# Mutating an antibody against a DUF5348 protein

The target is a DUF5348 domain-containing protein from Alicyclobacillus, possibly just one domain of it.

Target sequence: MRVRKAPMAYDQDLWRWVVEGRDAWYSMRAGEDIEIHLGTTSIRGTIHRDEFWSWYIVVNGVPLGLISGKRYTVTITI

Starting antibody Fv, with heavy and light chains each numbered sequentially: VH: EVQLQQSGAELVRPGASVKLSCTASGFTITNYFIHWVKQRPEQGLEWIGRIDPKSGITRYAPKFQDKATITADTSSNTAYLQLSSLTSEDTAVYYCTRTSLSEYYGKAYWGQGTTLTVSS VL: DIQMTQTTSSLSASLGDRVTISCRASQDVREFLNWYQQKPDGTVKLLIYYASKLASGVPSRFSGSGSGTDYSLTISNLEQEDIATYFCQQDYVTPSTFGGGTKLEIK

This is the structural model for those sequences.
């Protein structure tokens, strides 16, 4: 099942990113596929967490940081 | 020392409303989500919902969407659970909780519980 | 909603025993699985989070394991103070849900 174009925000108490689907909210686990929407385009990668519980995405082998205060628009498969 | 102190036991009639309180000491509630949990002997523990006291934003389990209202007063460091249209199904112990789960430590604090009895 | 099942509702054991309490989720909870201890007086403590991480201040005789839908809590060298009811909880999907509990009693 795909959760399409849903907000994703950082949960400071649980130290994880949460996708706010219409019917339910989903915690992201490291290694899961993620599509981040940037206006009319998107980037596809996987979400990861390092040994210090800092989160990032990997897009074509390149690590890109996530800004903890920012809300992203994402599509995920659950 | 971190504590969540809950209001005392309540005995109320069906159809009424009740407002339970949860006062934090040892920390400022604006820095954490405050959750509410219902416990009945036969149904176990049920998550009611949570509030971000800084923003006032709440999230509820669907079962409690039309039953519960969670609020916070940051000036008194207190969270509240209001339950409406009370029935015997609302007879339970209610807990407030705060949780922090990180790489290096995990900690949860639960209030002592408030017993609500709904009786005619 | 994700249903959490603890098929054993009560368990009897002797002091010094090693006991294992099981918890099964209706769907993969991605190791977002916590264990709580509720003492007879109602006091609740977090024991294990993220399936296997030991919570602050919890004795190392408690451990958690599992992945996917199947999780367990193990208590080694059972002590009198371990008389309690043990609940699993998933916090992968909102609403968070709890298992029905396993009451641990001393023979």
């Amino acid at each position: 099942m795909r959760v399409r174009k849903a907000p994703m925000a950082y949960d400071q108490d649980l130290w994880r990113w949460v996708v706010e689907g219409r019917d339910a909210w989903y915690s992201m686990r490291a290694g899961e596929d993620i599509e981040i929407h940037l206006g009319t385009t998107s980037i596809r990668g996987t979400i990861h967490r390092d040994e210090f519980w800092s989160w990032y995405i990997v897009v074509n082998g390149v690590p890109l940081g996530l800004i903890s205060g920012k809300r992203y628009t994402v599509t995920i498969t659950i | 020392e971190v504590q969540l102190q809950q209001s005392g036991a309540e005995l109320v009639r069906p159809g009424a409303s009740v407002k339970l309180s949860c006062t934090a000491s040892g920390f400022t509630i604006t820095n954490y989500f405050i959750h509410w949990v219902k416990q009945r002997p036969e149904q176990g523990l049920e998550w009611i919902g949570r509030i971000d006291p800084k923003s006032g934003i709440t999230r509820y389990a669907p079962k409690f969407q039309d039953k519960a209202t969670i609020t916070a007063d940051t000036s008194s460091n207190t969270a509240y659970l209001q339950l409406s249209s009370l029935t015997s199904e609302d007879t339970a112990v209610y807990y407030c909780t705060r949780t922090s789960l990180s790489e290096y430590y995990g900690k949860a604090y639960w209030g002592q519980g408030t017993t609500l009895t709904v009786s005619s | 909603d994700i249903q959490m099942t603890q098929t054993t509702s009560s368990l009897s054991a002797s002091l010094g025993d090693r006991v294992t309490i099981s918890c099964r989720a209706s769907q993969d909870v991605r190791e977002f699985l916590n264990w709580y201890q509720q003492k007879p007086d109602g006091t609740v403590k977090l024991l294990i989070y993220y399936a296997s991480k030991l919570a602050s201040g919890v004795p190392s005789r408690f451990s958690g394991s599992g992945s996917g839908t199947d999780y367990s809590l193990t208590i080694s060298n059972l002590e009198q103070e371990d008389i309690a009811t043990y609940f699993c909880q998933q916090d992968y999907v909102t609403p968070s849900t709890f298992g029905g509990g396993t009451k641990l009693e001393i023979k």

All structures and binding outcomes here are computational predictions, and none has been measured.

## Trial 1: light E31W

Light Glu31, in CDR-L1, forms a salt bridge with the target's Arg29. Swapping it for tryptophan lowers predicted affinity, so the starting design remains the running best. The variant cannot be placed on the target with confidence, but a neutral ring cannot make that salt bridge, which may be the cost.

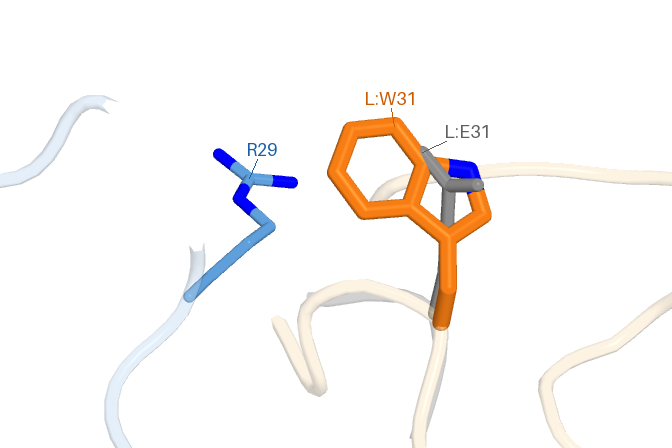
Light E31W near target Arg29, with the variant laid onto the earlier design's pose, the old side chain in gray, the new one in orange and the target in blue. In every panel, a dashed line is a polar contact in that particular model; the text counts only contacts that most of the models share.

## Trial 2: light Y92H

Light Tyr92, in CDR-L3, lies against the target's Tyr26 and Ser27 and hydrogen bonds to Ser27 through its backbone. Histidine here is inferior by the score and is dropped. Its binding pose is uncertain, though a smaller, more polar ring plausibly covers this strand less well.

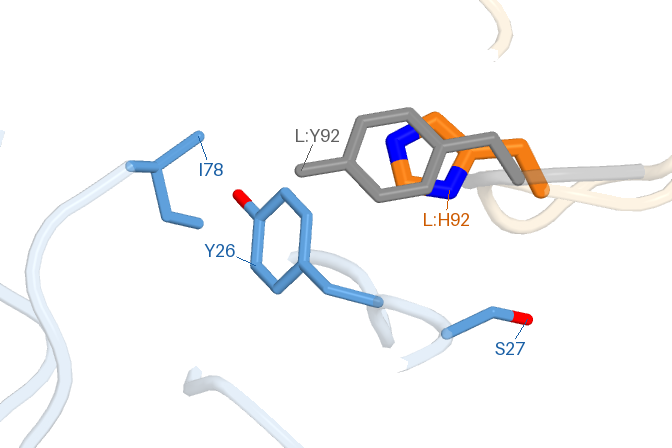
Light Y92H with target Tyr26, Ser27 and Ile78.

## Trial 3: heavy Y32H

Heavy Tyr32, in CDR-H1, has no consistent contact with the target. With histidine in its place, predicted affinity rises, and the variant becomes the running best.

His32 rests against the target's Asp13 and hydrogen bonds to it. A compact ring with a hydrogen bond donor suits an aspartate, which likely explains the gain. Elsewhere, heavy Arg50 and light Thr94 add contacts with target Trp25, while heavy Phe33 stops packing against Asp13 and light Tyr92 loses one bond to Ser27.

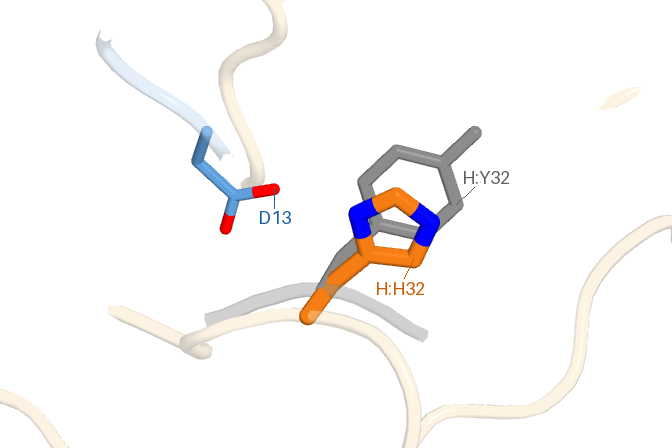
Heavy Y32H with target Asp13.

## Trial 4: light Y92H

The light Y92H mutation now comes on top of heavy His32. In this background, Tyr92 still touches target Tyr26 and Ser27 and pairs with the Ser27 backbone. Predicted affinity falls sharply, and the tyrosine stays. Again no reliable pose emerges. Histidine can offer the same backbone bond, so the two losses point toward the tyrosine side chain.

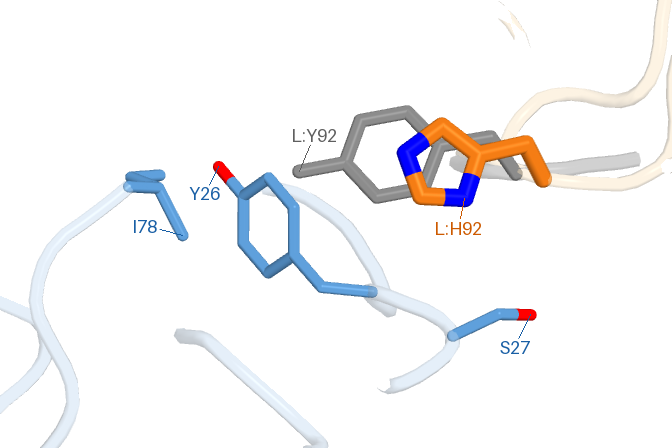
Light Y92H beside target Tyr26, Ser27 and Ile78.

## Trial 5: light Y50L

Light Tyr50, in CDR-L2, only grazes the target's Arg29 and Arg49. The leucine variant is inferior by the score and is set aside. With its placement unclear, any reason is tentative, but tyrosine's polar-tipped ring may suit two arginines better than a purely hydrocarbon side chain does.

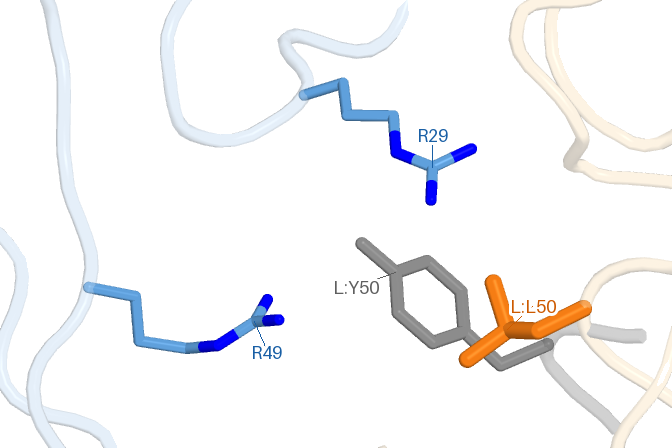
Light Y50L with target Arg29 and Arg49.

## Trial 6: light E31Y

Light Glu31, still salt-bridged to target Arg29, is changed to tyrosine. Predicted affinity drops steeply, leaving the running best unchanged. This variant also lacks a dependable pose. Two different aromatics have now fallen short here, suggesting that the negative charge facing Arg29 is what counts.

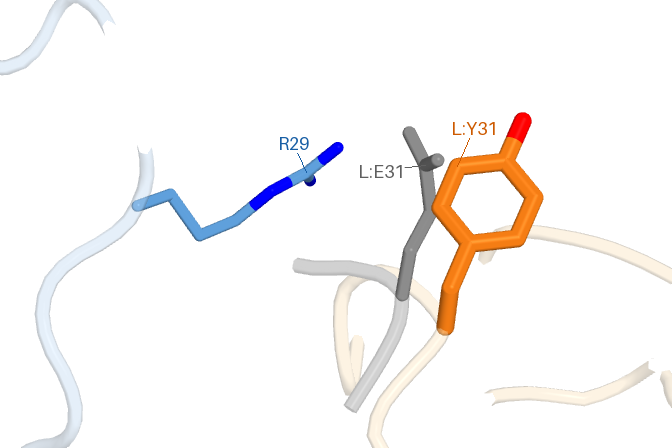
Light E31Y with target Arg29.

## Trial 7: light D28N

Light Asp28, in CDR-L1, sits at the fringe of the interface, just brushing target Arg29. Asparagine is inferior by the score, so the aspartate is kept. How the variant docks is uncertain. The mutation preserves shape while removing charge, which hints that even a loose attraction to Arg29 helps.

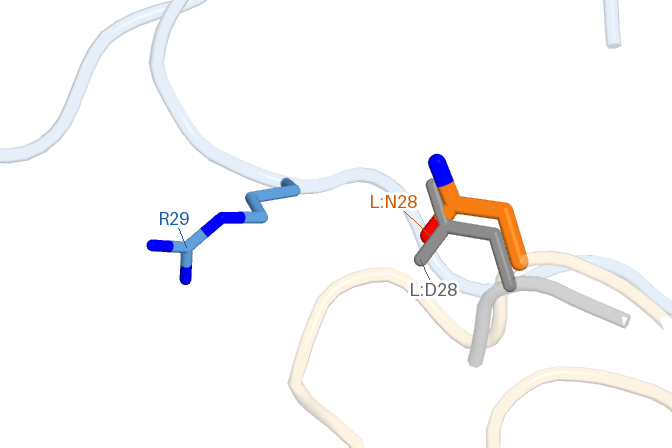
Light D28N with target Arg29.

## Trial 8: heavy S102L

Heavy Ser102, in CDR-H3, nestles against the target's Trp15. Putting leucine there makes predicted affinity fall a long way, and the mutation is discarded. No convincing pose is found. Leucine often pairs well with tryptophan, but this spot may only have room for something small.

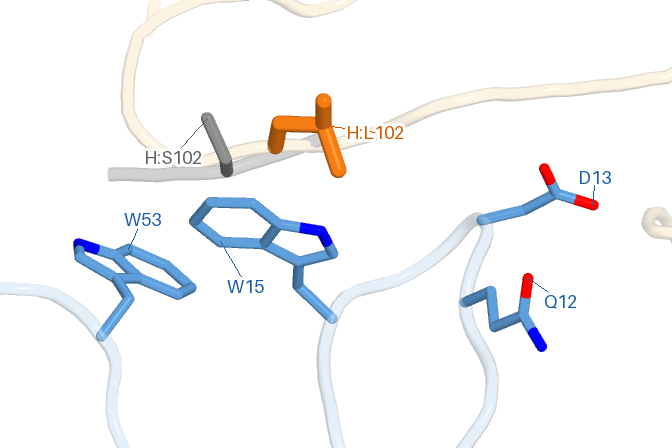
Heavy S102L among target Gln12, Asp13, Trp15 and Trp53.

## Trial 9: heavy Y104N

Heavy Tyr104, also in CDR-H3, makes only glancing contact with target Glu51. Changing it to asparagine lowers predicted affinity, so the running best holds.

Asn104 has no lasting contact with the target. Across the interface, light Tyr92 comes off target Tyr26, and light Arg30 no longer has its charge close to target Arg29. The tyrosine may help indirectly, by supporting the way the antibody sits.

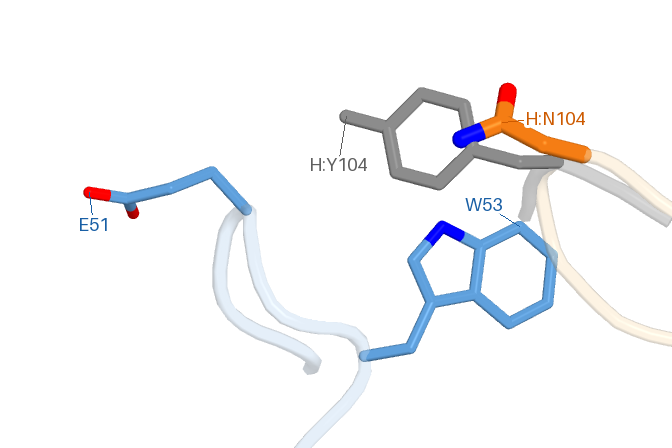
Heavy Y104N with target Glu51 and Trp53.

## Trial 10: heavy S100E

Heavy Ser100, in CDR-H3, is only just within reach of target Asp13. The glutamate variant is superior by the score and takes over as the running best.

Glu100 touches Asp13 just as faintly, and nothing else is gained or lost. The contacts do not explain this result, especially as an acid beside an acid would normally be unfavorable.

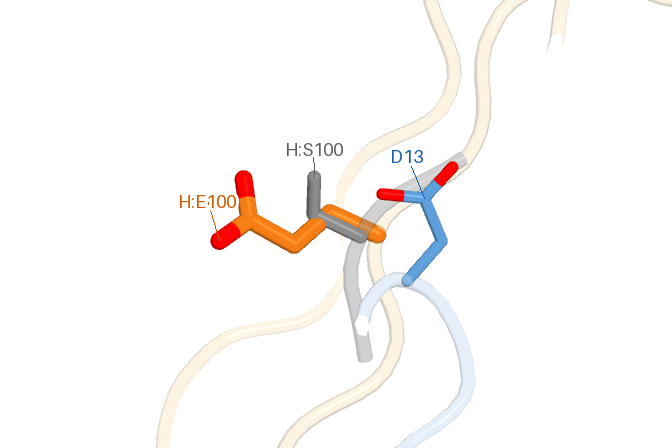
Heavy S100E with target Asp13.

## Trial 11: light V93I

Light Val93, in CDR-L3, leans on the target's Tyr26. Lengthening it to isoleucine reduces predicted affinity, and the mutation is not kept.

Ile93 still meets Tyr26, but its neighbor, light Tyr92, no longer does. The extra carbon may crowd this stretch and push the loop away from a better fit.

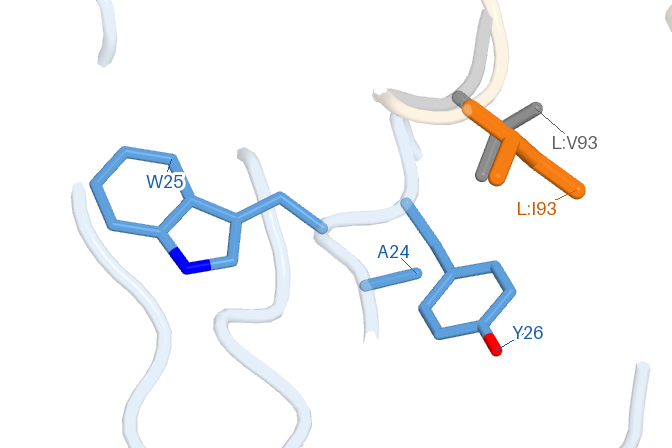
Light V93I with target Ala24, Trp25 and Tyr26.

## Trial 12: heavy F33Y

Heavy Phe33, in CDR-H1, now packs against target Asp11, and its backbone hydrogen bonds to Asp13. Tyrosine raises predicted affinity, giving a new running best.

Tyr33 keeps both contacts and also packs against Asp13, while light Thr94 gives up one bond to the backbone of target Trp25. The added hydroxyl forms no evident hydrogen bond, so the benefit probably comes from a slightly larger, more polar ring fitting this acidic patch.

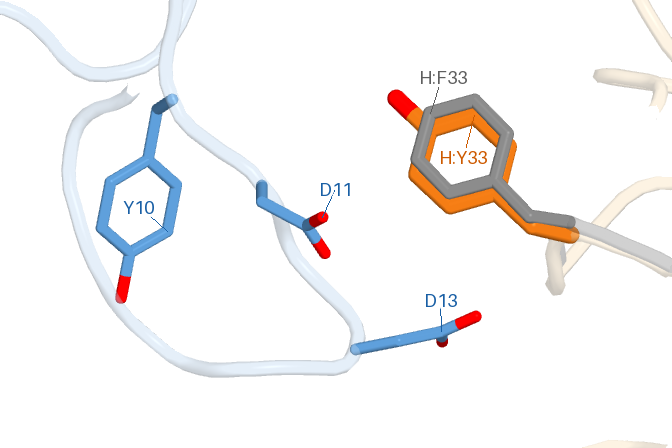
Heavy F33Y with target Tyr10, Asp11 and Asp13.

## Trial 13: light T94S

Light Thr94, in CDR-L3, lies against target Trp25, and their backbones share a hydrogen bond. Serine is inferior by the score, so threonine remains.

Ser94 retains both interactions, and heavy Asn31 even gains a backbone hydrogen bond to target Gln12. These contacts give no reason for the decline, although losing a methyl group could thin the packing against Trp25.

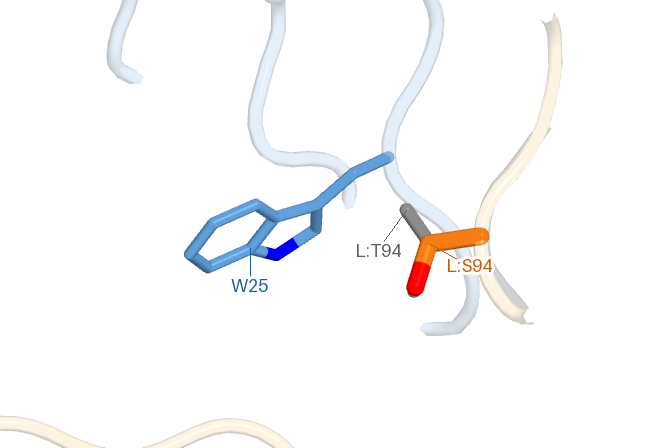
Light T94S with target Trp25.

## Trial 14: heavy L101N

Heavy Leu101, in CDR-H3, packs against target Leu14 and makes a backbone-to-backbone hydrogen bond with Asp13. With asparagine, predicted affinity falls heavily, and the variant is rejected.

Asn101 keeps the Asp13 bond and adds a backbone bond to target Arg16, but loses the Leu14 contact. Heavy Glu100 gains a bond to target Trp15, and heavy Glu103 and Tyr104 engage target Arg49. Meanwhile, packing disappears between heavy His32 and Asp13, heavy Glu103 and target Trp53, and light Phe32 and target Met28. The new contacts apparently cannot make up for the lost packing, including the hydrophobic leucine pair.

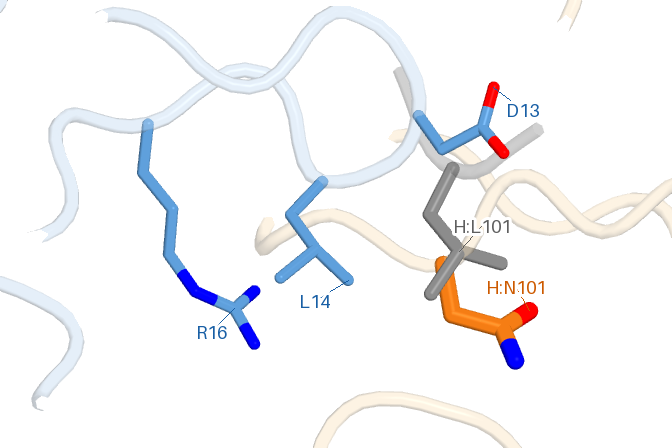
Heavy L101N with target Asp13, Leu14 and Arg16.

## Trial 15: heavy L101P

The same heavy Leu101, with its hold on target Asp13 and Leu14, becomes proline. The result is far inferior by the score, and leucine stays.

Pro101 hardly reaches either residue. Proline has no backbone NH and restricts the loop's shape, and both its own bond to Asp13 and heavy His32's contacts there are gone. Both replacements at 101 lose the packing on Leu14, making that the likeliest shared cause.

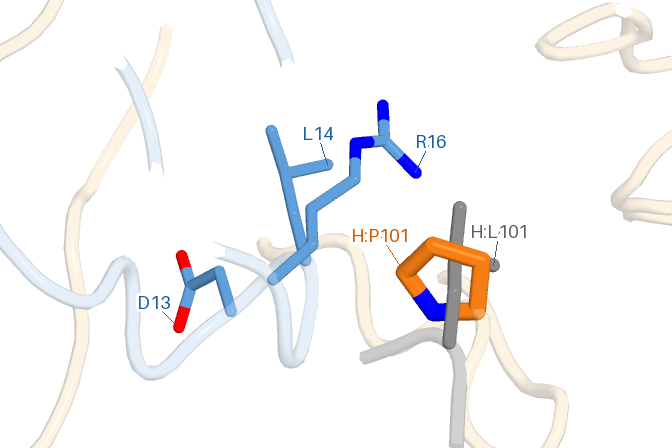
Heavy L101P with target Asp13, Leu14 and Arg16.

## Trial 16: light Y50W

Light Tyr50, in marginal contact with target Arg29 and Arg49, is enlarged to tryptophan. Predicted affinity falls, and the running best is unchanged.

Trp50 packs against target Arg49 and Trp53, and heavy Arg50 picks up contact with target Trp25, so the contacts do not account for the loss. Since leucine also does worse, tyrosine's particular size or its hydroxyl may matter.

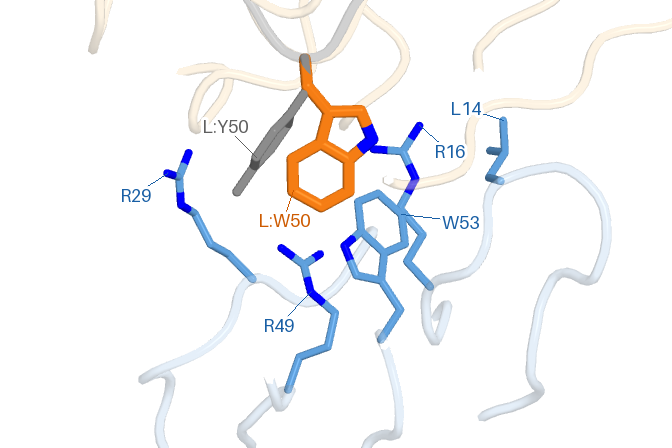
Light Y50W among target Leu14, Arg16, Arg29, Arg49 and Trp53.

## Trial 17: light V93A

Light Val93, resting on target Tyr26, is trimmed to alanine. This variant is superior by the score and is carried forward as the running best.

Ala93 still reaches Tyr26. Light Thr94 regains its extra bond to the target's Trp25 backbone, while light Asp91 loses a backbone bond to Ser27. With isoleucine worse and alanine better, less bulk seems to let CDR-L3 settle against the target strand.

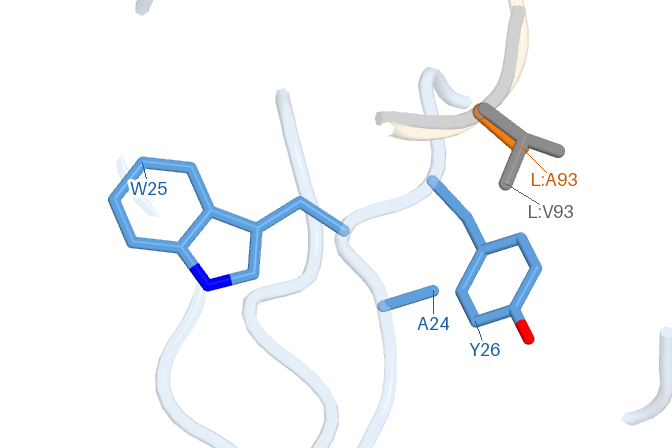
Light V93A with target Ala24, Trp25 and Tyr26.

## Trial 18: light R30L

Light Arg30, in CDR-L1, forms a salt bridge with target Glu32 and packs against target Arg29 despite their like charges. Leucine brings a large fall in predicted affinity and is not adopted.

Leu30 keeps the packing and removes the repulsion, but the Glu32 salt bridge goes, as does the one between light Glu31 and Arg29. Heavy Arg50, heavy Tyr104 and light Tyr92 gain contacts with target Trp25, Trp15 and Ser27, respectively. The two lost charge pairs probably outweigh all of that.

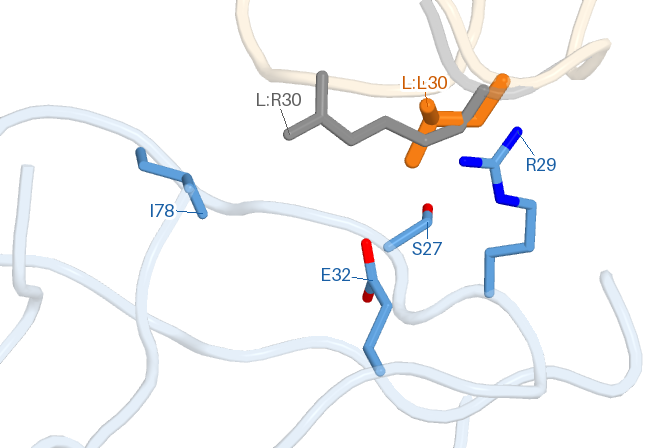
Light R30L with target Ser27, Arg29, Glu32 and Ile78.

## The overall best design

The best design comes from trial 17 and carries heavy Y32H, F33Y and S100E with light V93A. It is far superior to the start by the score, and its interface is predicted with confidence.

Final sequence: VH: EVQLQQSGAELVRPGASVKLSCTASGFTITNHYIHWVKQRPEQGLEWIGRIDPKSGITRYAPKFQDKATITADTSSNTAYLQLSSLTSEDTAVYYCTRTELSEYYGKAYWGQGTTLTVSS VL: DIQMTQTTSSLSASLGDRVTISCRASQDVREFLNWYQQKPDGTVKLLIYYASKLASGVPSRFSGSGSGTDYSLTISNLEQEDIATYFCQQDYATPSTFGGGTKLEIK

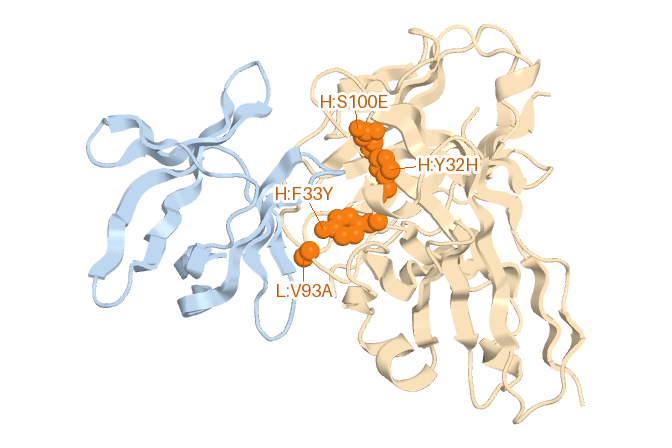
The final complex, with the target in pale blue, the antibody in pale orange and the side chains that differ from the start as orange spheres.

## What this target wants from a binder

Around the target's Asp11 and Asp13, the predictions favor polar rings, histidine at heavy 32 and tyrosine at heavy 33, alongside heavy Arg50's salt bridge to Asp11. Target Leu14 calls for a hydrophobic partner, heavy Leu101, and Trp15 for a small one, heavy Ser102. Glutamate at heavy 100 and tyrosine at heavy 104 are also preferred, for less clear reasons.

Along the target strand from Trp25 to Ser27, the favored arrangement is backbone pairing with CDR-L3, using tyrosine at light 92, a small residue at 93 and threonine at 94. Light Asp91 and Phe32 meet target Arg16 in the model, though neither was varied. Near target Arg29 and Glu32, the predictions favor keeping the charges of light Asp28, Arg30 and Glu31, and near Arg49, tyrosine at light 50.

They disfavor neutralizing those CDR-L1 charges, adding bulk at heavy 102 or light 93, and putting asparagine or proline at heavy 101.